A phenylalanine sits at the end of a helix in this bacterial DUF2203 family protein, just before a glycine-rich loop. From there, the site considered here runs along a neighboring helix with a mix of greasy, polar and charged side chains. A 63-residue minibinder was designed against it and then mutated, each variant being compared with the parent, the best design up to that point. All structures and binding outcomes here were predicted by computer, and none was measured.

The target sequence: MSFRFDRHYTVAQAQALLPRVQQTLARLRELRKAINRFNSQVTRQFPLGFDLGGPALHRHIRRQLEWEDILRNLDDQCIIVRDLDRGLVDFPSLREGREVFLCWEEGEPQIAYWHDLDAGYAGRQPL

The starting binder: MTEREARRRLRRALRRAIEELLRALREYEEAHPDPDDETAREIRRALIILLPPYDEINREWFR

Predicted structure:
């Protein structure tokens, strides 16, 4: 036997996590925006010999580290963000002894769908 | 050691190096507040150079 994931969620367990998952998605989007803004600045100014200053660099690096921390925490919990913009999230679960994903897209009021590990969003079925 | 394990070790090493350099740089900048201080500028540029490899390793790990 070998399951692909170390952790499996019931519908109720995944449902209970949704408010925190929503907060996490919002934070990831904020971080991505700030990181992209800084990277655009680097692309323009670094070849010209500029270093962008201490405060901006310190903020940027802390954002990069927070981004990594958030992704690591999600990975440790086996919570998979498939698409950050759509807010598409999968939770490993068991259905009749077989690993599946519970599938949730931000905007849906609750966990209502599942799909096989290889099927993706397009193959999701009602619980 | 597998390629995946080697990448994880490198990612951890880069993170530690970036954190230590940033901490040391902050202390140096506090003692040398001139934004044009040559040592501070060089270290800030070195940190900027380290970020693309760090981002790339992270993307591969969290894929």
């Amino acid at each position: 036997m070998s399951f692909r994931f170390d952790r499996h969620y019931t519908v109720a367990q995944a449902q209970a996590l949704l408010p925190r998952v929503q907060q996490t998605l919002a934070r990831l989007r904020e971080l991505r925006k700030a990181i992209n803004r800084f990277n655009s600045q680097v692309t323009r100014q670094f070849p010209l010999g500029f270093d962008l200053g201490g405060p901006a660099l310190h903020r940027h690096i802390r954002r990069q580290l927070e981004w990594e921390d958030i992704l690591r925490n999600l990975d440790d919990q086996c919570i998979i963000v498939r698409d950050l913009d759509r807010g598409l999230v999968d939770f490993p679960s068991l259905r009749e002894g077989r690993e599946v994903f519970l599938c949730w897209e931000e905007g849906e009021p609750q966990i209502a769908y599942w799909h096989d590990l290889d099927a993706g969003y397009a193959g999701r079925q009602p619980l | 050691m597998t390629e995946r394990e080697a990448r994880r070790r490198l990612r951890r090493a880069l993170r530690r190096a970036i954190e230590e350099l940033l901490r040391a740089l902050r202390e140096y900048e506090e003692a040398h507040p001139d934004p044009d201080d040559e040592t501070a500028r060089e270290i800030r540029r070195a940190l900027i150079i380290l970020l693309p490899p760090y981002d790339e390793i992270n993307r591969e790990w969290f894929r």

The binder lay on the site with two helices. The first followed the target from His58 to Asp69, while the second reached from Phe46 and its adjoining loop to Arg72.

The first variant was R15E. The binder's Arg15 lay against the target's Leu65, hydrogen-bonded to its backbone and formed salt bridges with Glu68 and Asp69. Predicted binding went down. Glu15 still touched Leu65 and found a salt bridge with the target's Arg72, but it lost the backbone bond and put a negative charge beside Glu68. This acidic patch probably prefers a positive partner.

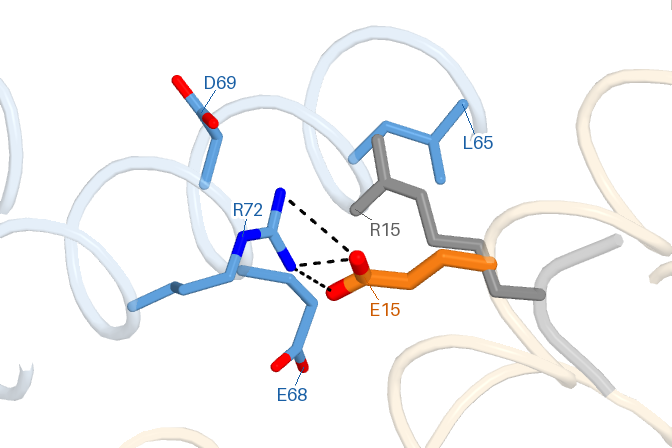
R15E near the target's Leu65, Glu68, Asp69 and Arg72, with the old side chain in gray, the new one in orange and target residues in blue. Each close-up shows one of several predicted models, with close polar atoms joined by dashes; the text follows the consensus of the predictions, so the two can differ.

R26Y replaced an arginine that rested on the target's His58, close to the like charge of Arg62. In the model, this variant looked like neither a better nor a worse binder than the parent. Tyr26 kept the histidine contact without the repulsion, while the binder's Arg45 lost its hold on the target's Gly49. Any gain and loss may have canceled.

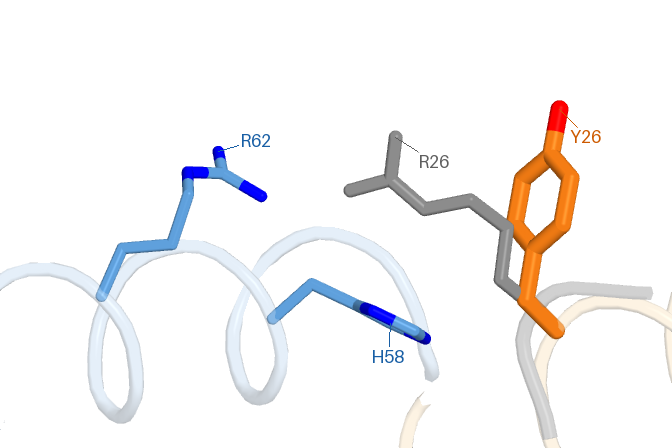
R26Y beside the target's His58 and Arg62.

R11W/E29Q changed both ends of the first helix. Arg11 had no consistent partner, and Glu29 hydrogen-bonded to the target's His58. With these mutations, the binder was predicted to grip the target worse. The complex could not be placed reliably, so there were no new contacts to interpret, and neither mutation could be singled out.

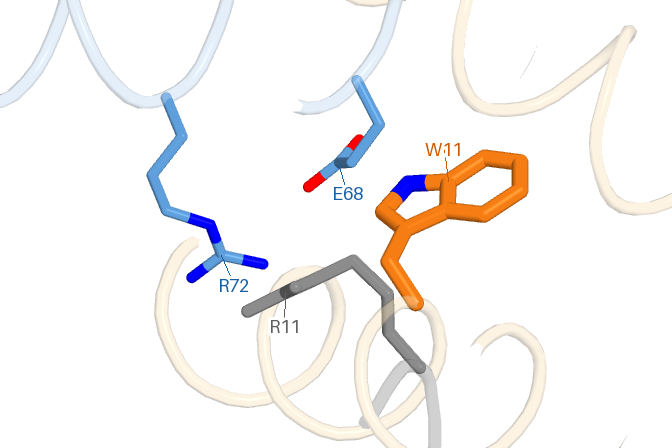
R11W, with the target's Glu68 and Arg72.

N58V/F62L lay near the binder's C-terminus, where Asn58 made no lasting contact and Phe62 leaned on the target's Leu71. The computed outlook was strongly positive, and this variant became the parent. Val58 settled against the target's Trp67 and Glu68, and Leu62 touched both Trp67 and Leu71. The binder's Arg11 and Tyr54 also gained contact with Glu68, and Tyr54 with Gln64. Covering the tryptophan with aliphatic side chains plausibly seated this whole end better, though the credit belongs to the pair.

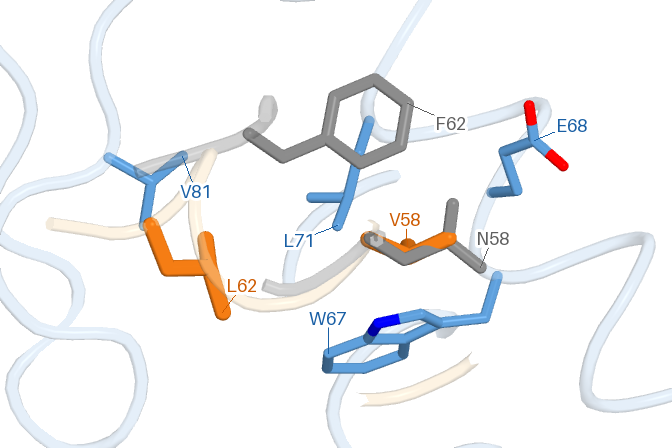
N58V/F62L near the target's Trp67, Glu68, Leu71 and Val81, with the old binder laid onto the new pose.

D55H changed an aspartate that lay against the target's Gln64. Predicted binding was worse than the parent's. His55 kept that contact and even added a hydrogen bond to Gln64, but the binder's Arg11, Ile18 and Tyr54 each lost a contact. The bulkier ring may have nudged the helices out of place.

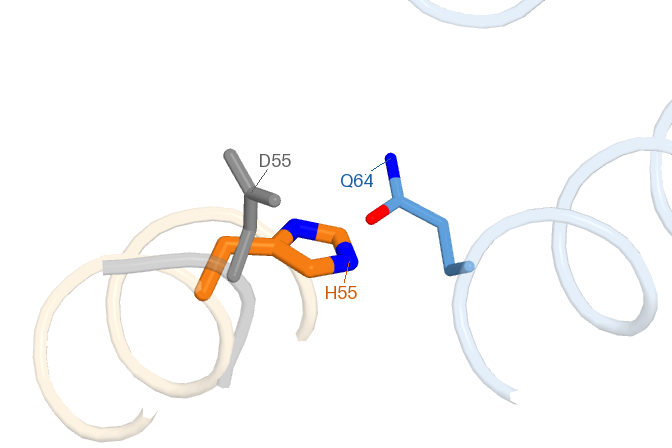
D55H beside the target's Gln64.

I18L swapped one isomer for another at a position touching the target's Ile61. Computed binding moved neither up nor down, and the parent kept Ile18. Leu18 made the same contact, and the binder's Leu51 picked up the target's His60. Either branched hydrophobe seemed adequate here.

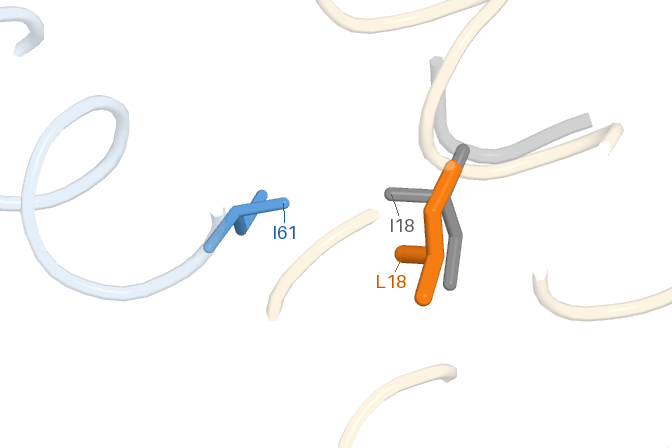
I18L against the target's Ile61.

L62S put a small polar residue where leucine had covered the target's Trp67 and Leu71. The variant looked like a worse binder than the parent in the prediction. Ser62 held no regular contact, the binder's Trp61 came away from the target's Arg72, and Asp55 left Gln64. Serine was probably too short and too polar to anchor the tail on a greasy patch.

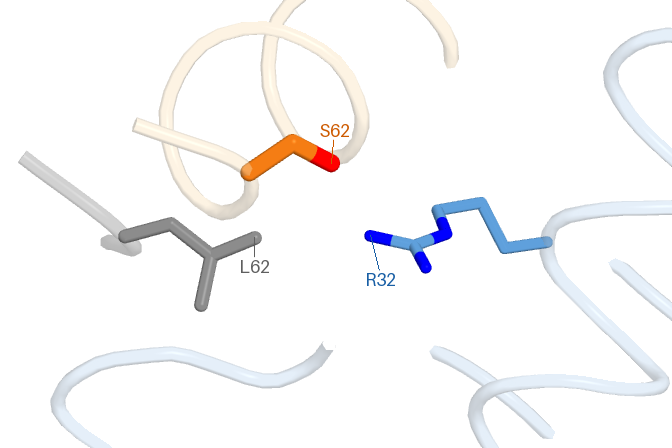
L62S and the target's Arg32, with the old binder laid onto the new pose.

R63Q altered the binder's C-terminal arginine, which had no stable contact with the target. With it, the binder was expected to grip better, and the mutation was carried forward. Gln63 hydrogen-bonded to the target's Arg82. A neutral amide can accept a bond from an arginine that would repel another arginine, which may explain the gain.

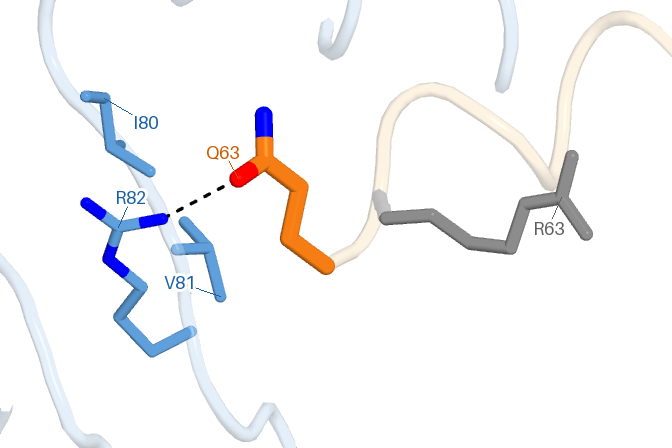
R63Q near the target's Ile80, Val81 and Arg82.

R26Q returned to the binder arginine that sat on the target's His58, near Arg62. The predicted outlook was negative. Gln26 still touched His58, but the binder's Arg11, Asp55 and Leu62 lost contacts with Glu68, Gln64 and Val81, respectively. Like tyrosine, glutamine removed the repulsion without helping, so that charge was probably no great burden. Why glutamine fared less well was not evident from the local contacts.

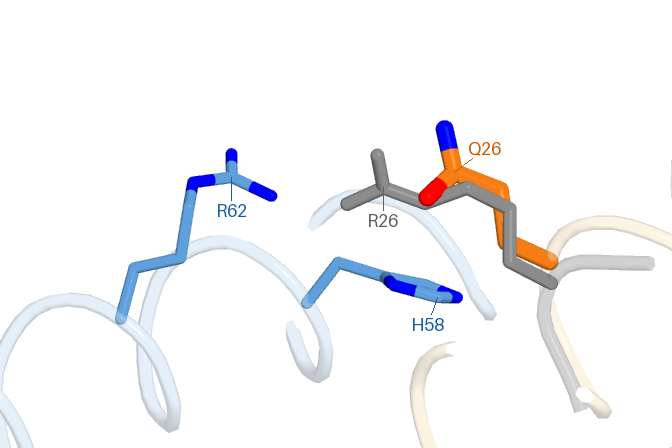
R26Q beside the target's His58 and Arg62.

I48L changed a residue of the second helix that nestled among the target's Val42, Phe46, Asp51 and Leu52. Modelled binding fell below the parent's. Leu48 kept Phe46 and Asp51 but exchanged Val42 and Leu52 for Phe38 and Leu57. Since the two isomers are similarly greasy, shape likely mattered, with isoleucine's branch near the backbone fitting this hollow better.

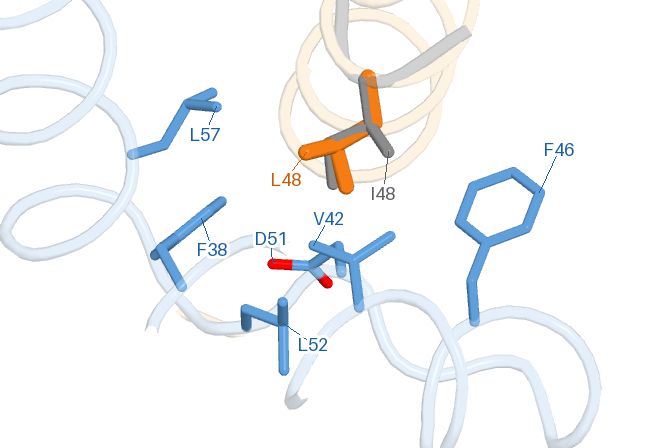
I48L among the target's Phe38, Val42, Phe46, Asp51, Leu52 and Leu57.

L62V shortened the binder leucine that by now spanned the target's Trp67, Leu71 and Val81. The predicted direction was downward. Val62 reached only Leu71. Taken with the serine result, this suggested that the position needs length as well as hydrophobicity.

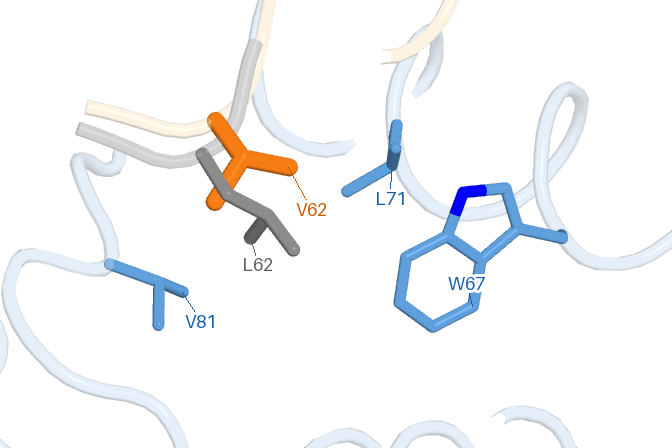
L62V near the target's Trp67, Leu71 and Val81.

E19T replaced a glutamate that lay along the target's Leu65. In the model, this looked like a much worse binder than the parent. Thr19 only grazed Leu65, and the binder's Leu62 lost Val81. Glutamate's methylene groups can cover a leucine despite the charged tip, whereas threonine is shorter and less comfortable in a helix. Either difference could have contributed.

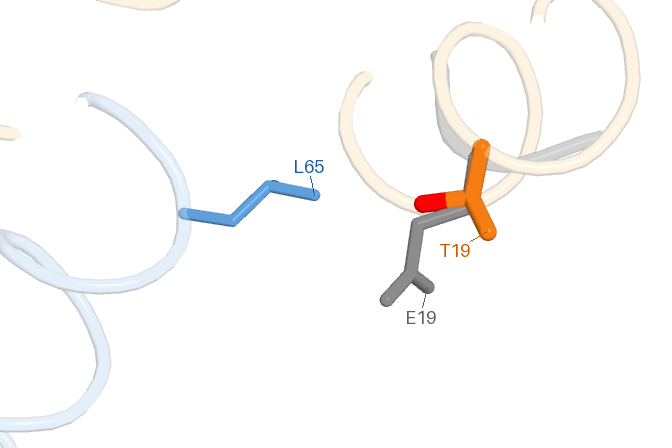
E19T beside the target's Leu65.

L51Y put an aromatic ring in place of a leucine touching the target's Ile61. The binder was predicted to grip far worse. Tyr51 kept Ile61, reached Gln64 and hydrogen-bonded to Glu68, and the binder's Arg44 gained the target's Gly54. However, Arg11 and Arg15 no longer lay against Glu68, and Ile18 left Ile61. The large ring seems to have made room for itself at the first helix's expense.

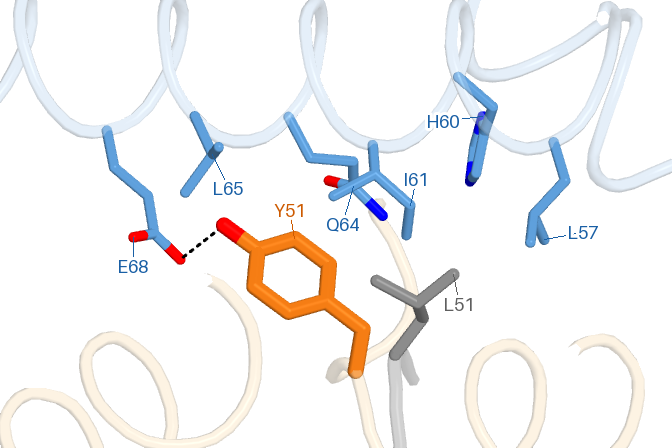
L51Y among the target's Leu57, His60, Ile61, Gln64, Leu65 and Glu68.

R23A trimmed a first-helix arginine that had no regular partner on the target. The computed binding outlook was negative. Ala23 had no partner either, so the contacts offered no explanation. An effect on the binder's own charge balance was one possibility.

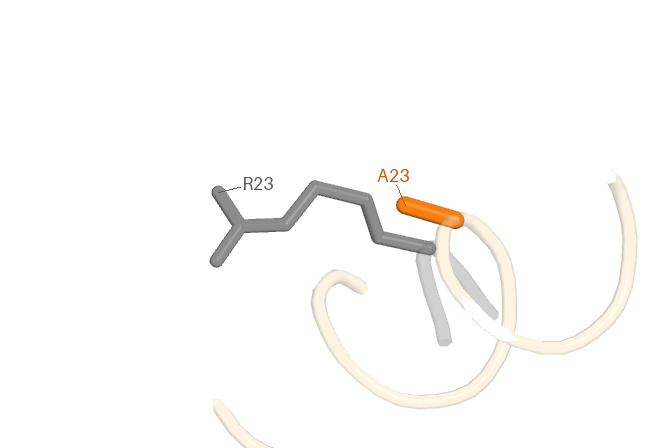
R23A, with no target residue close enough to be drawn.

R41T/R44N changed two binder arginines that both formed salt bridges with the target's Asp51. Arg41 also hydrogen-bonded to the backbone of Gly49, and Arg44 touched Leu57. Predicted binding was far worse than the parent's. Thr41 fell out of contact, while Asn44 kept Leu57 and bonded to the target's His58. The binder's Leu25 gained that histidine, but Glu29 lost its bond to it, and Arg15 and Ile18 each lost a contact. Stripping Asp51 of these salt bridges was the likeliest cause, though the mutations were not tested separately.

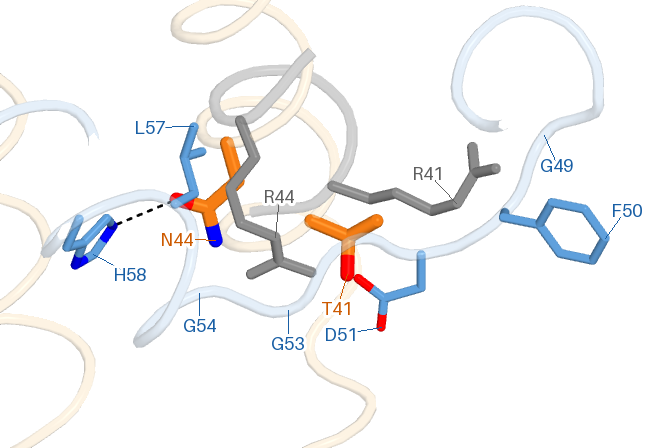
R41T/R44N near the target's Gly49, Phe50, Asp51, Gly53, Gly54, Leu57 and His58.

L22D introduced a charge where leucine had touched the target's His58 and Ile61. Predicted binding went up, and the variant became the parent. Asp22 stayed against Ile61 and hydrogen-bonded to His58. The binder's Leu25 and Glu29 also closed in on the histidine, and Arg26 was no longer close to the target's Arg62. A carboxylate suits a histidine ring that can donate a hydrogen bond, and it probably helped organize this corner.

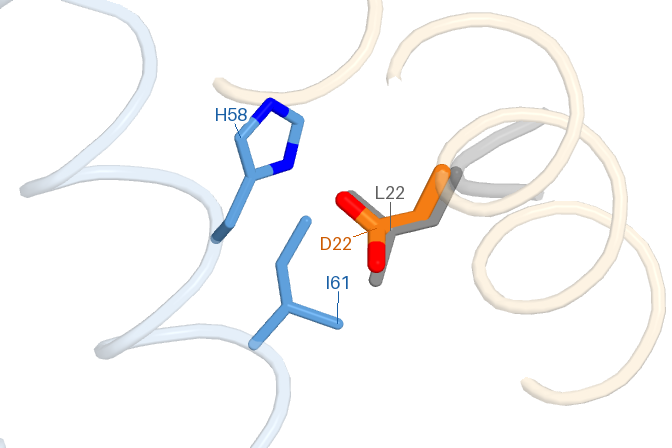
L22D beside the target's His58 and Ile61.

E19P/R44I changed one residue on each helix. Glu19 touched the target's Leu65, while Arg44 lay across Asp51, Gly53 and Leu57 and formed a salt bridge with the aspartate. The variant looked like a far worse binder in the prediction, which yielded no trustworthy arrangement of the complex. Proline disrupts helices and isoleucine cannot form a salt bridge, so either or both could have been responsible.

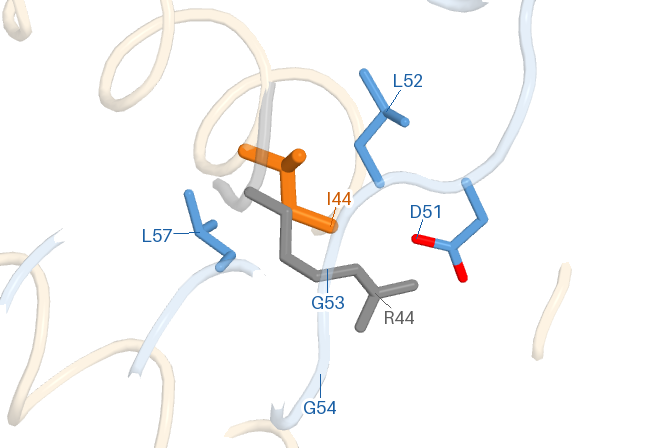
R44I near the target's Asp51, Leu52, Gly53, Gly54 and Leu57.

D55I replaced the aspartate that, in this parent, hydrogen-bonded to the target's Asn39 as well as touching Gln64. The binder was expected to grip much less well. Ile55 kept Gln64 but could not bond to Asn39. The binder's Arg15 lost its backbone bond to Leu65, Ile18 left Ile61 and Val58 left Trp67. A hydrophobe apparently did not suit this spot between polar amides.

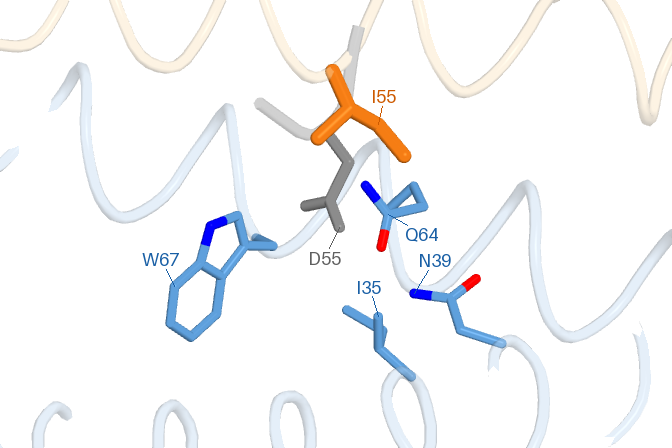
D55I among the target's Ile35, Asn39, Gln64 and Trp67.

D55K reversed the charge of that same partner of the target's Asn39 and Gln64. The modelled outlook was strongly negative. Lys55 merely brushed Ile35, Asn36, Asn39 and Gln64. Again Arg15 lost its backbone bond and Val58 left Trp67, and the binder's Arg59 also lost a hydrogen bond to the target's Asn36. Histidine, isoleucine and lysine all disturbed contacts elsewhere, suggesting that a compact, acidic residue here helps the rest of the binder sit properly.

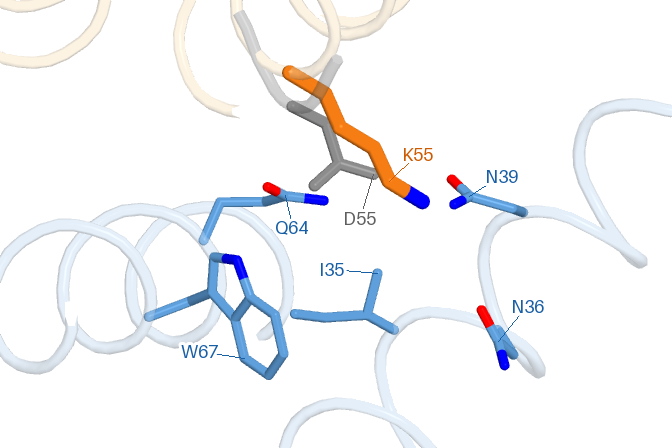
D55K among the target's Ile35, Asn36, Asn39, Gln64 and Trp67.

The best design overall carried L22D/N58V/F62L/R63Q. It was predicted to bind far better than the start, and its interface was modelled with confidence. The bond from Gln63 to the target's Arg82 did not persist in this model, leaving that mutation's mechanism uncertain.

Its sequence: MTEREARRRLRRALRRAIEELDRALREYEEAHPDPDDETAREIRRALIILLPPYDEIVREWLQ

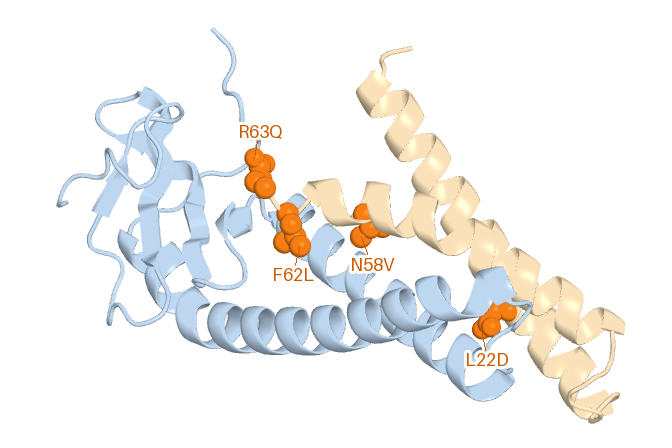
The final complex, with the target in pale blue, the binder in pale orange and side chains that differ from the start as orange spheres.

Against this target, the predictions favored well-fitted aliphatic side chains on the greasy patches. Valine at binder position 58 and leucine at 62 together covered the target's Trp67, with the leucine extending to Leu71 and Val81. Isoleucine at 48 suited the hollow by Phe46, while leucine at 51 and either isomer at 18 suited Ile61. Glutamate at 19 provided the reach to cover Leu65.

Around those patches, they favored matched polar partners: arginine at 15 for the target's Glu68 and Asp69, arginines at 41 and 44 (tested only in double mutants) for Asp51, aspartate at 22 for His58, and aspartate at 55 for Asn39 and Gln64. Glutamine was preferred to arginine at 63, while Arg23 and Arg26 were worth keeping for less obvious reasons. The predictions argued against shortening 19 or 62, enlarging 51 or 55, and putting an acid at 15. A new hydrogen bond was not enough when contacts elsewhere were lost along the way.